Ribosomal protein S5 from Vandammella animalimorsus poses a mixed chemical problem. The site, spread over helix, strand and loop, sets hydrophobic side chains beside charged ones and exposed backbone, so a binder must cover nonpolar surface without stranding polar groups. The binder here is an antibody Fv, with residues numbered sequentially along each chain. All structures and outcomes are computed, and none has been confirmed by experiment.

Target sequence, possibly one domain of the protein: MGVTTIVQCKGRSYVTNSVGGQRARSTISACMAAARLGKKLLHKDFAGVQRIFDLDLPEHATRWEILSKGGAT

Starting design: VH: QVQLVQSGAEVKKPGASVKLSCKASGYTFRYDTIHWVRQAPGQSLEWLGWINSYNGKTQYSQKFQDRVTITRDTSARTSYMELSSLRSGDTAVYFCARFSLLGNIEALDYWGKGTLVTVSS VL: DIQMTQSPDSLAVSLGERATINCKSSQSLSLGGGRSSYLAWYQQKPGQPPKVLIYWGSIRASGVPDRFSASGSGTDFTLTISSLQAADVAVYYCHQYYSPRWTFGQGTKVEIK

Structure prediction before any mutation:
């Protein structure tokens, strides 16, 4: 199972919060920032990112699940 | 190469159900969502819903949520879409399409050829 | 649900001329301050499934000719074909993936004048 991250738009960049001592950013999209963080955390086990819709997010923020190649099933 | 192979055409009577399949090949069927989109003859595209290939979570369009069910079989690399209580207005080509979760693109980048469903009395 | 409205419903453009298609959403598709929008453009030729042209509002998908470009933010978006080719005769759809429930525009048919 993946962990979650919040991506905020800060200036002209999308920047993740710190997760497991890691951060990531993208000038292109929040999705790409979250994916870059996922690759830093999980390396070969990185399986993707999927947006989580959350009403309690700060303005200009999105929440993402970082998916892993877990032992599901 | 990525392919989505859809099941063959169906003819149904009003009130019946139809279950369509979409088999993925050429990539790992765990790192995407599979979307179902239909198009009635001469009409625009209409999104029905998606399923996450890995965890099976779904999201449905408001219009179809009471009649559509999307499932997947990870070992068969296949998504299924079932539409119940069919009516003549459900006559359409039903497409499946892939949405990669790997973060380099956010779009429906590969589409099946579509399955024609005809509902007639 | 977010409504997507395209204009015009159809247009005829001479070969080599510019074609412009507009798309309007009922809600903003942008994160404030951010450059990307949760909007994509698709091309559909007769008898074929749709093909993605643009995503994140302005990024061309792999293999799409650079005569296709897209711009816009908030609720107003534009797809431009800078020099229409015969192969560009198709129906074009905008599509939002900002909300949990996705919607398409009604389509714009592009023909050669």

Each variant is compared with its parent, the best design so far.

## Light-chain S36Q

Light-chain S36, in CDR-L1, hydrogen-bonds to target Y14 and the backbone of I28. What happens with the longer side chain of S36Q?

Predicted affinity is far lower, and the model cannot place the binder reliably. Glutamine may be unable to reproduce serine's short-range bonds in this setting.

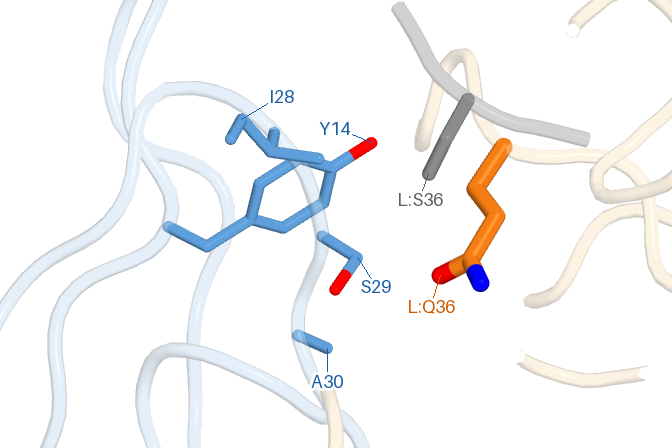
Light-chain S36Q by target Y14, I28, S29 and A30, with the old side chain gray, the new orange and the target blue. These views use one predicted model apiece and draw its polar contacts as dashes; the text follows the consensus of the predictions, so the two can differ.

## Light-chain G34S

Light-chain G34 only grazes target C9 and Y14. How does G34S fare?

Predicted affinity drops. Serine makes the same faint contacts, but nearby S36 loses its backbone-mediated bonds to target Y14 and I28. Despite new bonds elsewhere, the loop probably sits better with glycine's flexibility.

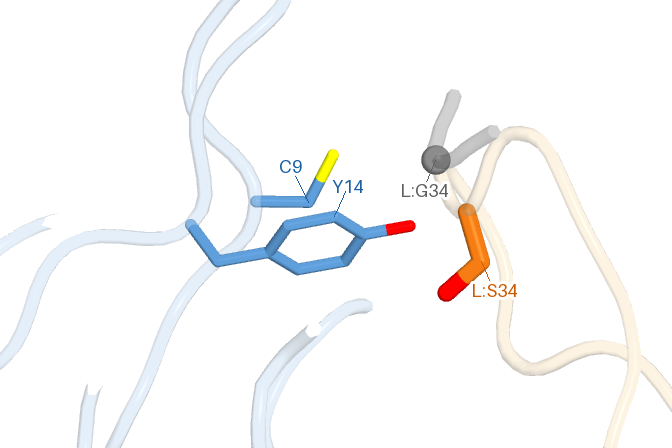
Light-chain G34S near target C9 and Y14.

## Light-chain R35E and S99F

Light-chain R35 bonds through its backbone to target Y14 and lies near the like-charged R12, while light-chain S99 skims target F53. What follows from R35E with S99F?

The pair gives much lower predicted affinity and no dependable binding geometry. Charge reversal looks attractive on paper, but either substitution could be responsible.

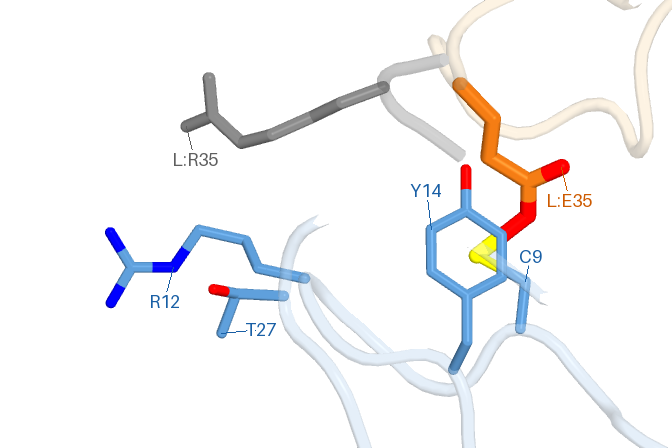
Light-chain R35E with target C9, R12, Y14 and T27.

## Light-chain Y98F

Light-chain Y98, in CDR-L3, has a backbone hydrogen bond to target R51. Does removing its hydroxyl through Y98F matter?

It does: predicted affinity is lower. The backbone bond survives, so the contacts leave the loss unexplained.

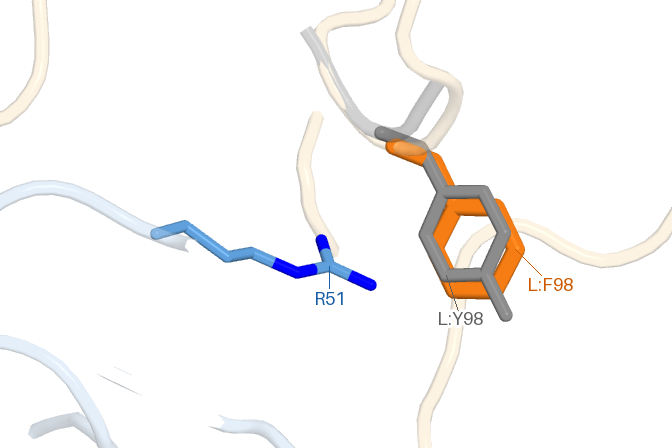
Light-chain Y98F beside target R51.

## Light-chain S58Y

Light-chain S58, in CDR-L2, has no stable contact with the target. What does the large ring of S58Y do?

Predicted affinity rises, and this variant becomes the parent. Tyrosine just reaches target I28, while light-chain L31 gains packing against target H60, and light-chain S36 against target S29. The benefit may come from settling the neighboring loop.

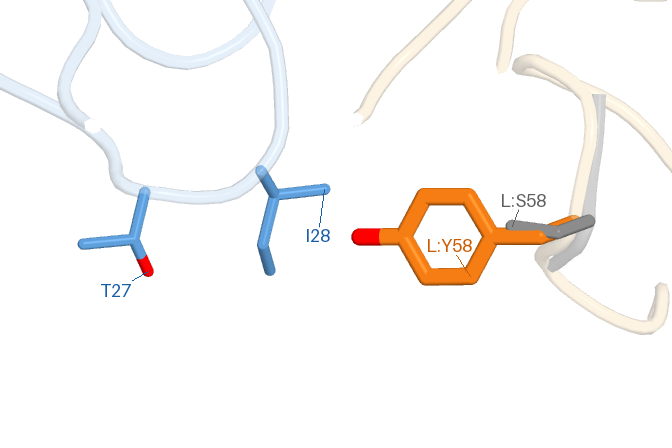
Light-chain S58Y near target T27 and I28.

## Light-chain S36Q with Y58 present

Light-chain S36 now rests against target S29 while still bonding to Y14 and I28. How does S36Q fare in this parent?

This time predicted affinity is higher, and Q36 is carried forward. It keeps the backbone bond to target Y14, packs against Y14 and S29, and bonds to the A30 backbone. Light-chain Y58 takes over bonding to the target I28 backbone, which plausibly explains why serine can now be replaced.

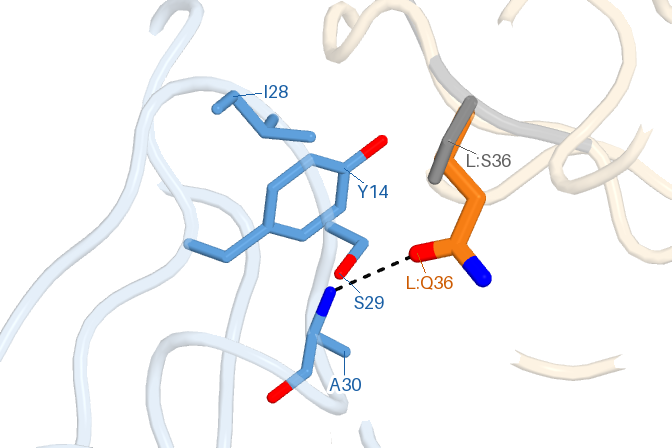
Light-chain S36Q among target Y14, I28, S29 and A30.

## Heavy-chain Y31P

Heavy-chain Y31, in CDR-H1, lies against target A47. What is the effect of Y31P?

Predicted affinity falls sharply. Proline still touches A47, and other heavy-chain contacts appear, but light-chain W56 loses target M32 and light-chain Y58 loses its bond to target I28. Proline's constrained backbone may shift the whole fit.

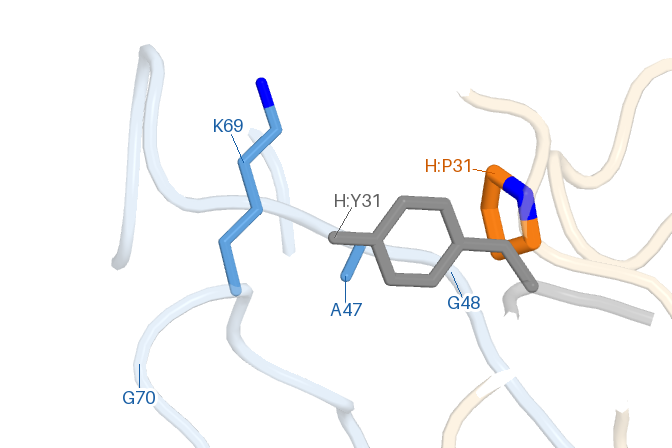
Heavy-chain Y31P near target A47, G48, K69 and G70.

## Heavy-chain L101T

Heavy-chain L101, in CDR-H3, pairs backbone to backbone with target V49 and packs against Q50. How does the smaller, polar threonine of L101T compare?

Predicted affinity is essentially unchanged, and the parent keeps leucine. Threonine packs against V49 and bonds to its backbone, so one way of holding this strand seems to replace another.

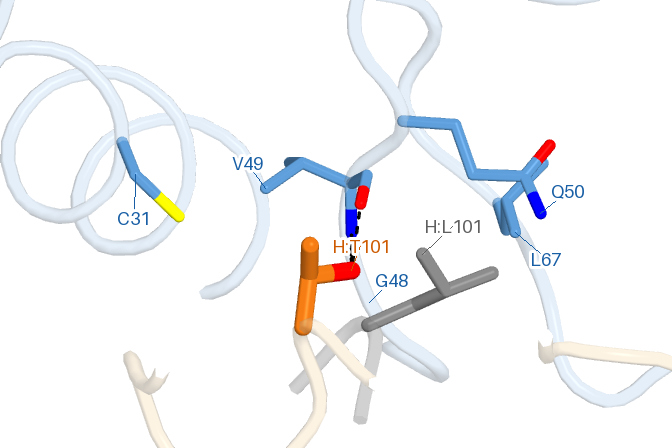
Heavy-chain L101T with target C31, G48, V49, Q50 and L67.

## Heavy-chain Y54E and light-chain G33V

Heavy-chain Y54 brushes target G71, and light-chain G33 brushes target C9, G11 and R12. What comes of Y54E with G33V?

Much lower predicted affinity results, with no reliable model of the complex. Valine may strain a glycine-rich loop, or the lost ring may matter; the pairing cannot separate these.

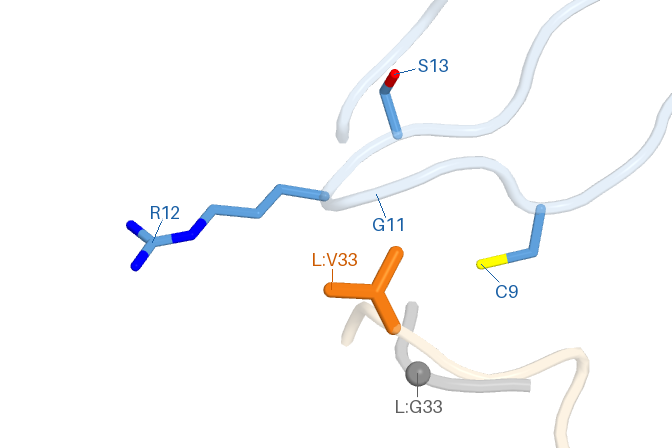
Light-chain G33V near target C9, G11, R12 and S13.

## Light-chain Y58D

Light-chain Y58 hydrogen-bonds to the backbone of target I28. What changes with Y58D?

The variant has lower predicted affinity. Aspartate makes no lasting target contact and, like the original serine, is probably too short to reach.

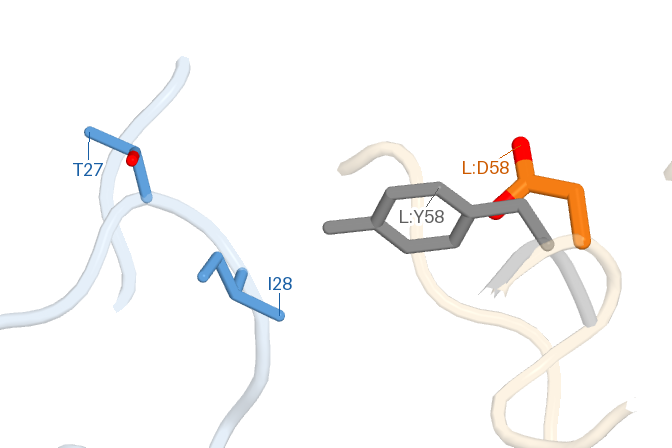
Light-chain Y58D near target T27 and I28.

## Light-chain Q36Y

Light-chain Q36 packs against target Y14 and S29, with bonds to Y14 and the A30 backbone. How is the aromatic ring of Q36Y received?

Predicted affinity is far lower, and the binder's placement becomes uncertain. A rigid ring may not fit where a flexible amide does.

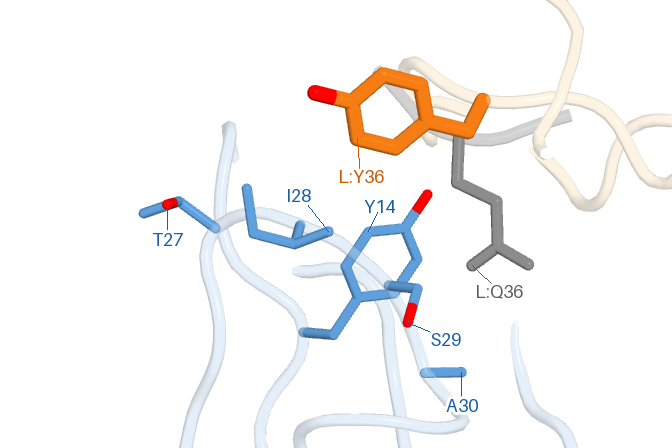
Light-chain Q36Y with target Y14, T27, I28, S29 and A30.

## Light-chain Q36I

The parent still has Q36 against target Y14, S29 and A30. What about the nonpolar, branched side chain of Q36I?

Again predicted affinity drops steeply. Isoleucine keeps the backbone bond to Y14 and touches S29 but cannot bond to A30, and light-chain Y58 loses its bond to target I28. The position appears to need a slim, polar side chain.

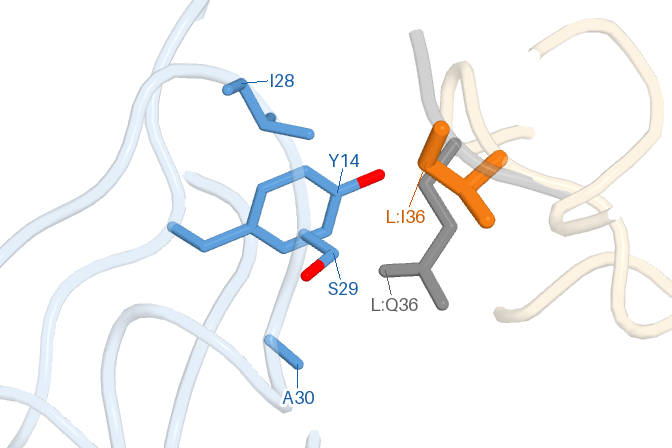
Light-chain Q36I among target Y14, I28, S29 and A30.

## Light-chain Y38W and Y98N

Light-chain Y38 packs against target R51, to which light-chain Y98 bonds through its backbone. What do Y38W and Y98N do together?

They give higher predicted affinity, and both are kept. W38 spreads across target A30, R51 and T62, while N98 hydrogen-bonds to R51. Among other gains, heavy-chain K57 forms a salt bridge with target E65. A broader ring and a compact amide may complement each other around the arginine, but neither can be credited alone.

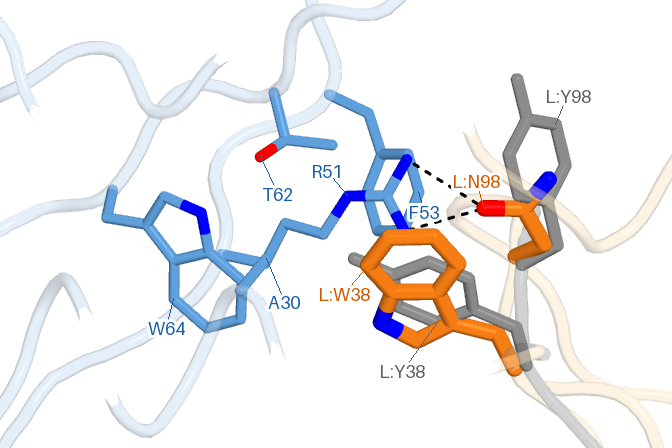
Light-chain Y38W and Y98N with target A30, R51, F53, T62 and W64.

## Heavy-chain L102S and light-chain P100E

Heavy-chain L102 lightly touches target A35, K39 and F46 through G48, and light-chain P100 rests on target F53. Where do L102S and P100E lead?

They lead to far lower predicted affinity. S102 makes no consistent contact, E100 still meets F53, and the heavy-chain K57 salt bridge is among the contacts lost. Both put polar groups by largely nonpolar surface, so either could be costly.

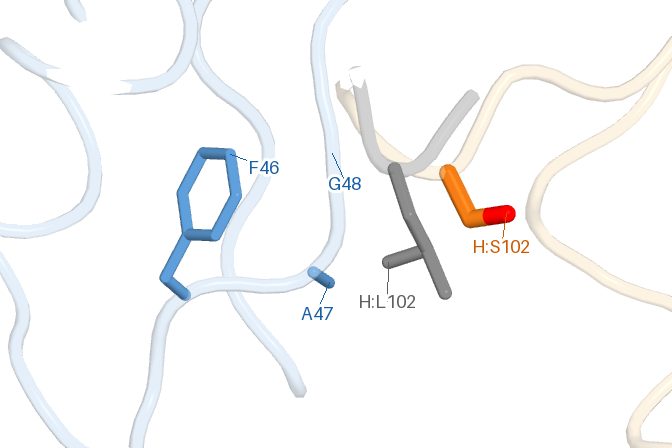
Heavy-chain L102S near target F46, A47 and G48.

## Heavy-chain E106Q and light-chain G33E

Heavy-chain E106 packs against target C31, and light-chain G33 grazes target C9, G11 and R12. How do E106Q and G33E fare?

Predicted affinity is much lower. Both positions keep their contacts, with no salt bridge to R12. Light-chain L31 loses target C9, and light-chain W38 trades target T62 for W64. CDR-L1 may have shifted, though neither substitution is tested alone.

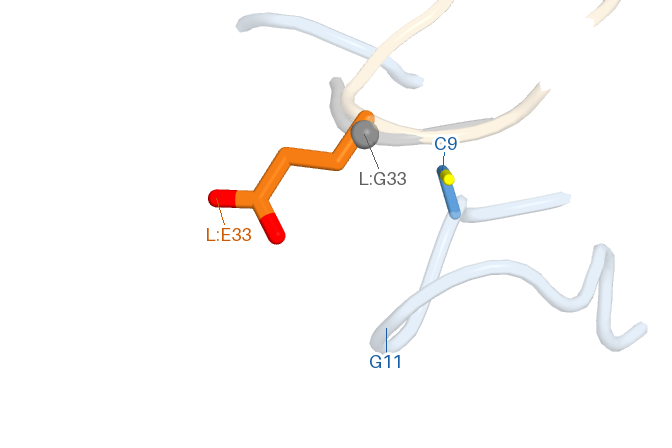
Light-chain G33E near target C9 and G11.

## What the predictions favor

The best design carries light-chain S36Q, Y38W, S58Y and Y98N. Its modelled interface is confident, and its predicted affinity is far higher than the starting design's.

Final design: VH: QVQLVQSGAEVKKPGASVKLSCKASGYTFRYDTIHWVRQAPGQSLEWLGWINSYNGKTQYSQKFQDRVTITRDTSARTSYMELSSLRSGDTAVYFCARFSLLGNIEALDYWGKGTLVTVSS VL: DIQMTQSPDSLAVSLGERATINCKSSQSLSLGGGRQSWLAWYQQKPGQPPKVLIYWGYIRASGVPDRFSASGSGTDFTLTISSLQAADVAVYYCHQYNSPRWTFGQGTKVEIK

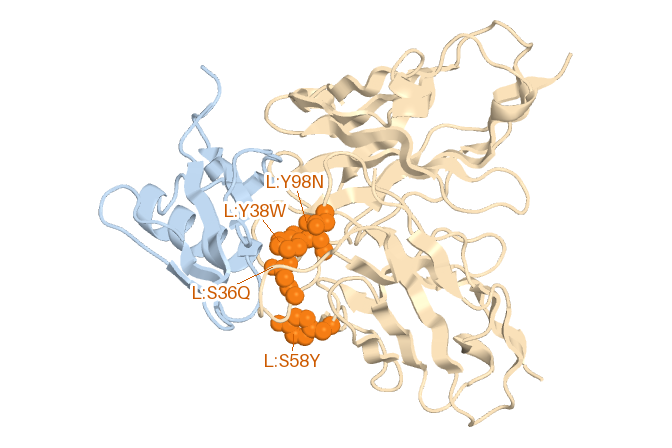
The final complex, with the target pale blue, the binder pale orange and the changed side chains as orange spheres.

Around target Y14 and I28 to M32, the predictions favor light-chain glutamine at 36, provided tyrosine at 58 is there to reach the I28 backbone. Light-chain L31 and W56 supply nonpolar packing nearby. At target R51, they favor the broad ring of light-chain W38 together with the amide of N98.

On the heavy chain, position 101 holds the target V49 backbone with either leucine or threonine. Y31 covers target A47 and K69, W50 and N52 engage target Q50, Y54 bonds along the target backbone from S68 to A72, and K57 pairs with target E65.

The predictions argue against tyrosine or isoleucine at light-chain 36, short side chains at 58, serine at 34, phenylalanine at 98, and proline at heavy-chain 31. More tentatively, since the evidence comes from paired substitutions, they favor keeping light-chain G33 and R35, along with the nonpolar heavy-chain L102 and light-chain P100.